The starting design is an 86-residue minibinder that lays a four-stranded sheet against a helix and a strand of its target, a bacterial RusA family crossover junction endodeoxyribonuclease. All structures and binding effects described here come from computation rather than measurement.

Target sequence: MNRRIEFEVYGEPKGQPRARACIRGQHAAVYDPGTADAWKFAVRAAAKDAAGAAFVPFSGPVMLDLDVWIQRPKGHYSAAKTGGIKASAPMMPTGKPDCDNLAKAILDALTNAGIWLDDKQVTHLQVRKIYNTRGGARIVVEGIE

Starting binder: QKYEDSFVKIPPKDADDSDDADSFVVAVSRPKDGKSKGAKVFLLRMVGNKYEPYFAKSGSDSSIRKALKKKLPGSSKELDKFFSKL

Binder F7, A27, F42 and L44 cover the target helix around F41, while binder Y51 pairs its backbone with target Y10. Salt bridges join binder D5 to target R44 and K48, binder K40 to target D37, binder K50 to target E8, and binder E52 to target R134. Each variant makes swaps in the best binder so far, called the template.

In the presence of D5T+S29M+L44W+A56R, predicted binding appears greatly diminished. The binder cannot be placed reliably, so its new contacts are unknown. The swaps remove the charge that pairs with target R44 and K48 and the hydroxyl that bonds to R44, and add bulk beside target F41 and A42. Any of these could contribute.

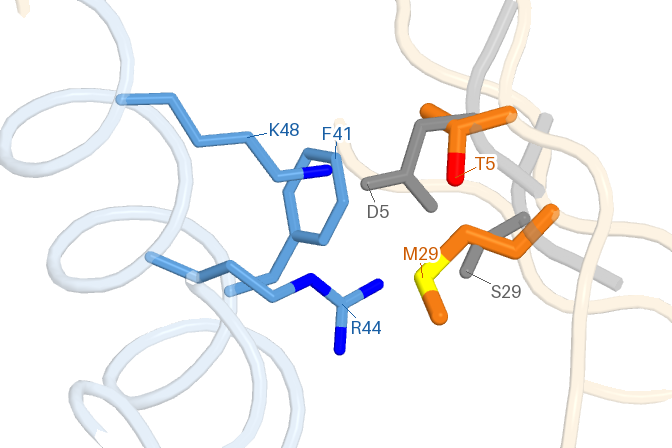
D5T and S29M near target F41, R44 and K48, with the variant overlaid on the earlier pose and old side chains gray, new ones orange and target residues blue. Each close-up shows one of several predicted models, with close polar atoms joined by dashes; the text counts only contacts that most of the models share.

K9R+A56Q improves predicted affinity over the template. Binder position 9 has no lasting target contact before or after, whereas Q56 rests against target A38, which alanine only grazes. The longer reach of glutamine is a plausible explanation, though the swaps are not separated here. Both enter the template.

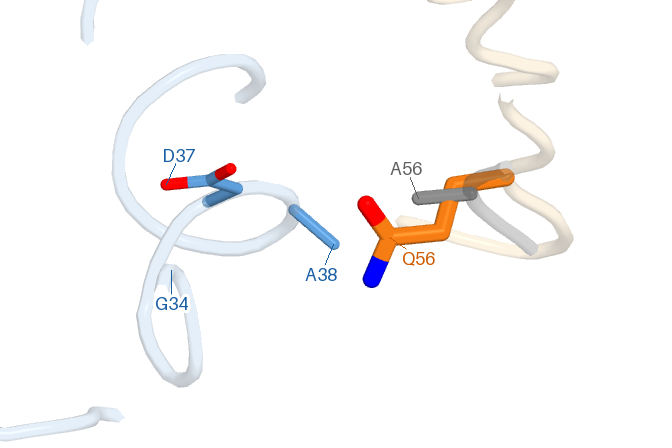
A56Q beside target G34, D37 and A38.

With V8I+R9K+S62D+G74S installed, the design is expected to be a far inferior binder. Of the swapped residues, only K9 engages the target, gaining a salt bridge to its D49. The binder shifts, its D5 loses target K48, and its F7 leaves target F41 for K48. The contacts do not reveal which swap causes this.

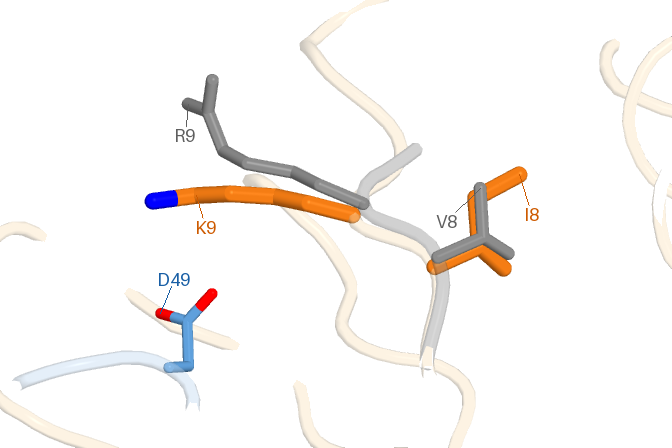
R9K and V8I with target D49, the old binder overlaid on the new pose.

When you put Q56G into the binder, predicted affinity falls. Glycine has no side chain to meet target A38 and only brushes target Y31. The pose moves, and binder Y3 loses target R44 and N112. This suggests that glutamine is useful here, although glycine may also loosen the fourth strand.

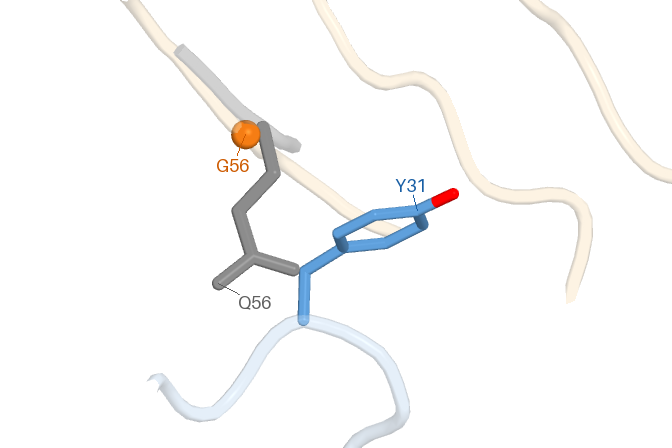
Q56G with target Y31, the old binder overlaid on the new pose.

Taken on its own, Q1E appears to disfavor binding in the model. The binder's terminal glutamine lies against target G114, but glutamate finds no steady partner. In the shifted pose, binder Y3 again loses target R44 and N112, and binder D5 loses target K48. A negative charge may suit this tip less well than a neutral amide.

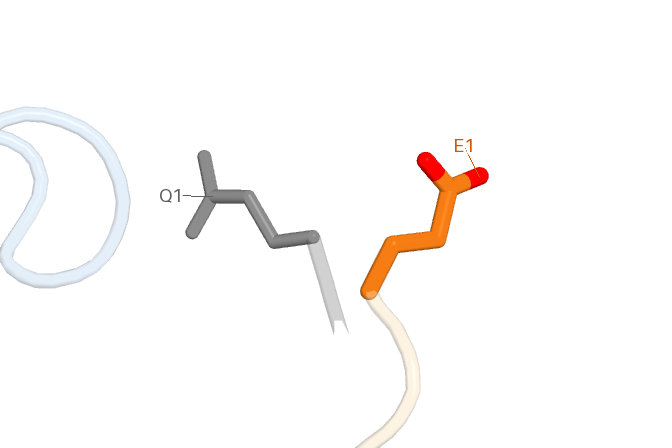
Q1E with the old binder overlaid on the new pose and no target residue near enough to draw.

In the presence of Q1K+A27L+L44V+E52I, modelled binding appears diminished. Binder L27 reaches beyond target F41 to A45 and K48, but the shorter V44 gives up target F41 and A42. Binder I52 keeps target Y10 without the salt bridge to R134, and K1 only skims target T111 and N112. As the binder moves, the losses seem to outweigh the added packing.

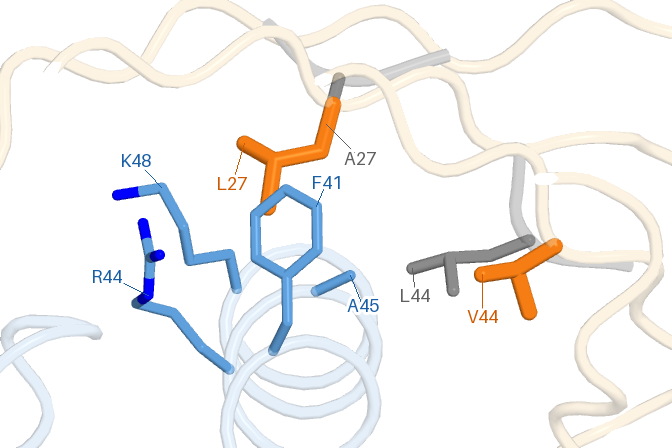
A27L and L44V with target F41, R44, A45 and K48, the old binder overlaid on the new pose.

K2Y lowers predicted affinity relative to the template. The lysine in this binder loop only grazes target N112, and tyrosine holds no lasting contact. That small local difference explains little, but the accompanying shift separates binder Q1, Y3 and D5 from target G114, N112 and K48, respectively.

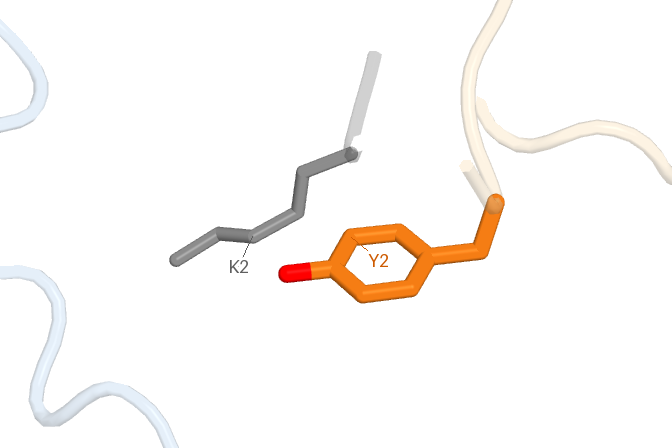
K2Y with the old binder overlaid on the new pose and no target residue within drawing range.

With Q1N installed, the design is expected to be a roughly equivalent binder. Asparagine trades contact with target G114 for a hydrogen bond to the backbone of target N112, and the backbone of binder K2 also bonds to N112. A shorter amide seems tolerated, but the new bonds bring no clear advantage, and the template keeps Q1.

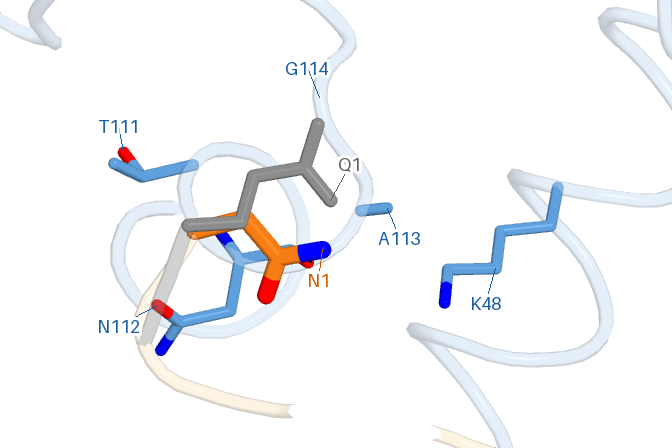
Q1N among target K48, T111, N112, A113 and G114.

When you put Q1L+Y51L into the binder, computed affinity falls sharply, and no dependable pose emerges. In the starting design, binder Y51 ties two parts of the target together: its backbone pairs with the strand, while its side chain meets helix residues A45, A46 and D49. Leucine lacks both the ring and the hydroxyl, a likely cost, though Q1L may share the blame.

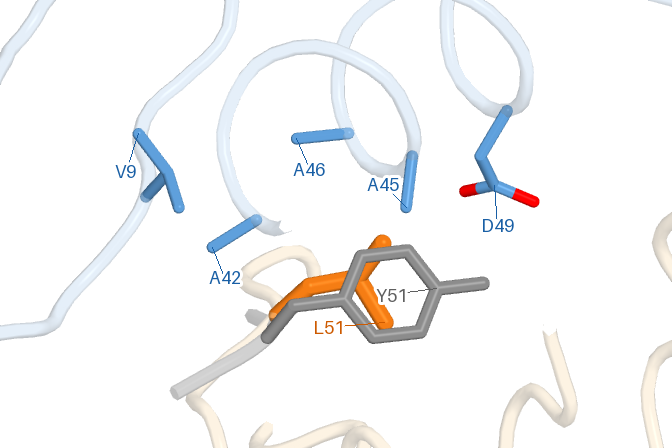
Y51L with target V9, A42, A45, A46 and D49.

Taken together, A27M+L44Q+R45Y+Y51M is predicted to disfavor binding strongly. The model finds no trustworthy placement. Removing binder R45 could ease repulsion from target R134, but this variant also gives up Y51 and puts a polar group where binder L44 covers target F41 and A42. The individual effects cannot be separated.

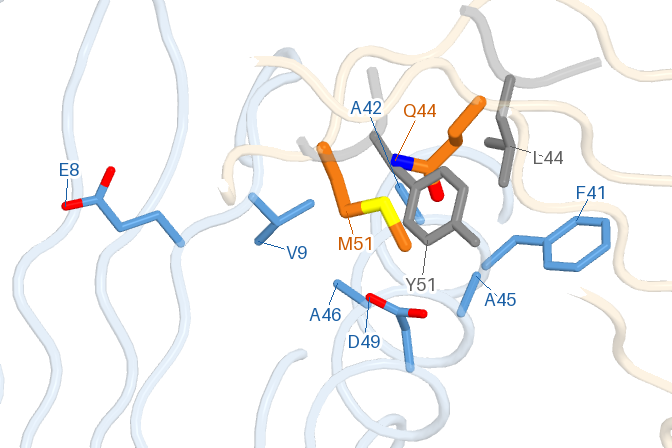
Y51M and L44Q with target E8, V9, F41, A42, A45, A46 and D49.

In the presence of F42L, predicted binding appears enhanced. Phenylalanine on the binder's third strand lies over target D37, A38 and F41, while leucine sits against F41 and A42. The binder resettles, with its Y3 hydrogen-bonding to target R44 and its F7 meeting R44 and K48, although its D5 loses the salt bridge to K48. The smaller hydrophobic side chain may let the sheet fit the helix better. F42L joins the template.

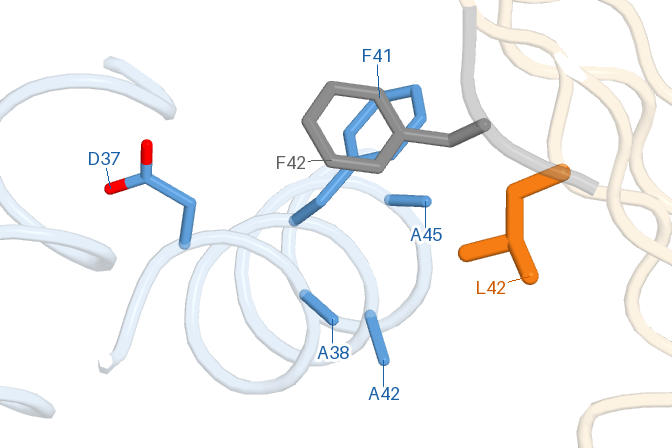
F42L against target D37, A38, F41, A42 and A45.

A27W+M46Q roughly retains the template's predicted affinity. Tryptophan extends the second strand's contact from target F41 to A45 and K48, while binder position 46 still only brushes target D49. Binder D5 regains target K48, but binder F7 loses target R44 and A45, so gains and losses may cancel. The template is unchanged.

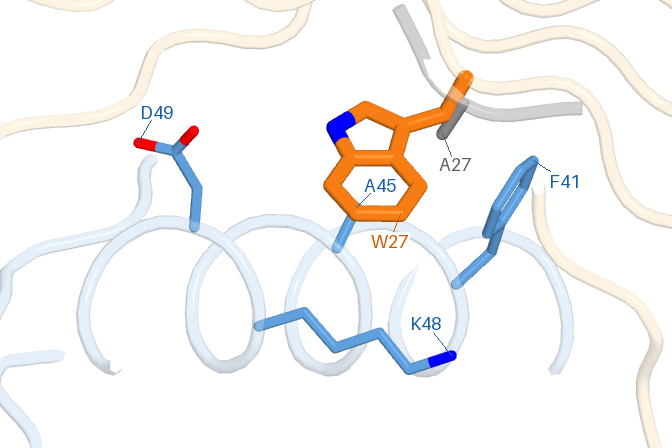
A27W beside target F41, A45, K48 and D49.

With F7L+K50E installed, the design is expected to be a much poorer binder, and its position on the target becomes uncertain. In the template, binder F7 lies across target R44, A45 and K48, and binder K50 rests against target E8. Leucine offers the helix less surface, while glutamate would set one negative charge beside another. Either change, or both, could account for the drop.

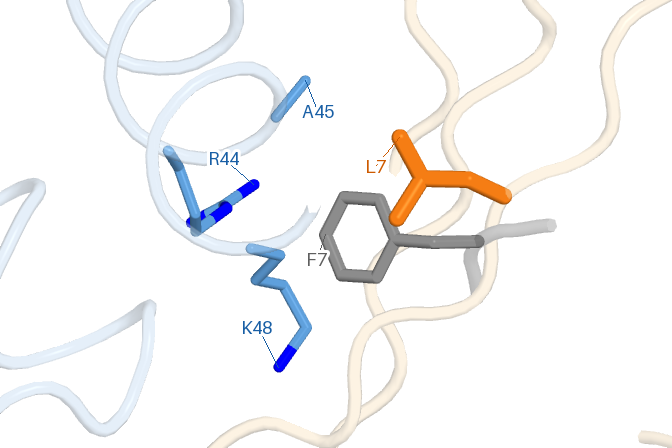
F7L with target R44, A45 and K48.

When you put A27W+V41S+M46Q+R65L into the binder, predicted affinity rises. Its W27 again covers target F41, A45 and K48, and its K2 engages target N112. Since A27W+M46Q alone is about neutral, the gain appears to need V41S, R65L or both. The contacts do not say why: binder position 41 only grazes target F41 either way, and position 65, in the binder's helix, makes no lasting contact with the target. All four swaps are carried forward.

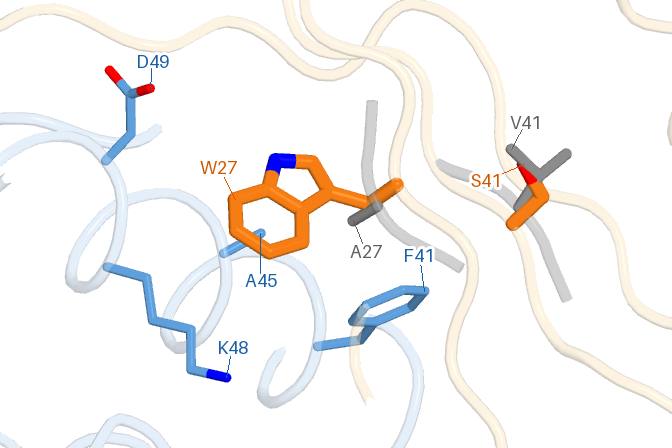
A27W and V41S with target F41, A45, K48 and D49.

Taken as a pair, D5Q+L44I appears to disfavor binding strongly in the model. Glutamine still touches target R44 but has no charge to keep the salt bridges to R44 and K48. Isoleucine only skims target A45, which leucine covers, and binder Q1 and K2 let go of target N112. The lost charge pairing is a plausible cause, though the altered branching at position 44 may also matter.

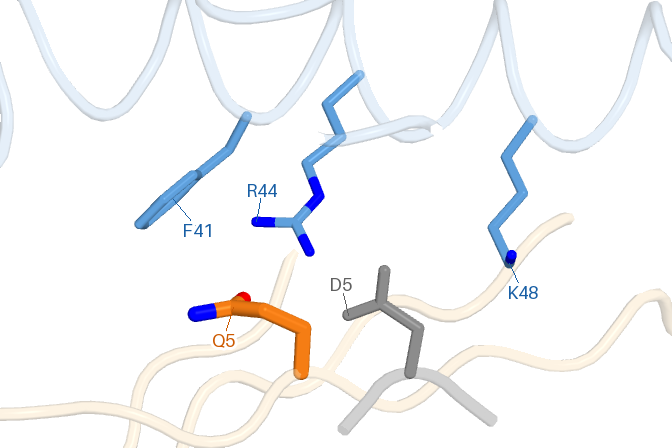
D5Q near target F41, R44 and K48.

In the presence of V25L+L42F+E52R+Q56D, predicted binding appears greatly diminished. Binder L25 meets target D49 more fully, and F42 adds contact with target A38, although it undoes an earlier favorable swap. Binder R52 turns a salt bridge with target R134 into a close meeting of positive charges, and D56 loses glutamine's hold on target A38 and F41. These two fourth-strand changes offer a likely explanation, but neither is isolated.

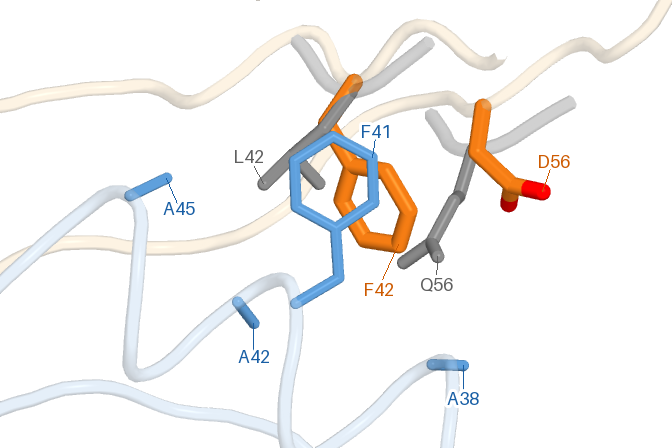
L42F and Q56D with target A38, F41, A42 and A45.

The best design overall carries K9R+A27W+V41S+F42L+M46Q+A56Q+R65L. It is predicted to bind far better than the starting design, and its interface is modelled with confidence.

Final binder: QKYEDSFVRIPPKDADDSDDADSFVVWVSRPKDGKSKGAKSLLLRQVGNKYEPYFQKSGSDSSILKALKKKLPGSSKELDKFFSKL

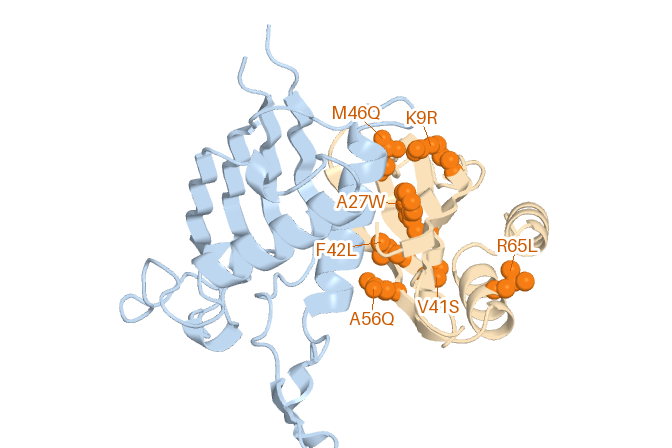
The whole final complex, with the target pale blue, the binder pale orange and the side chains that differ from the start as orange spheres.

The predictions favor a binder that covers the target helix around F41, A42 and A45 with well-fitted hydrophobic side chains. Leucine does better than phenylalanine at binder position 42, and every variant that replaces L44 fares worse, though always alongside other swaps. Tryptophan fits at position 27 without a demonstrated benefit of its own. Glutamine at position 56 reaches target A38 and is favored over glycine.

Around that patch, the predictions favor keeping binder Y51 between the target's strand and helix, and acidic side chains at binder positions 5 and 52, the first facing target R44 and K48 and the second facing R134. This evidence comes from combined swaps, as does the case against leucine at binder position 7 or a negative charge opposite target E8. At the binder's tip, near target N112, single swaps favor a neutral amide over glutamate at position 1 and lysine over tyrosine at position 2.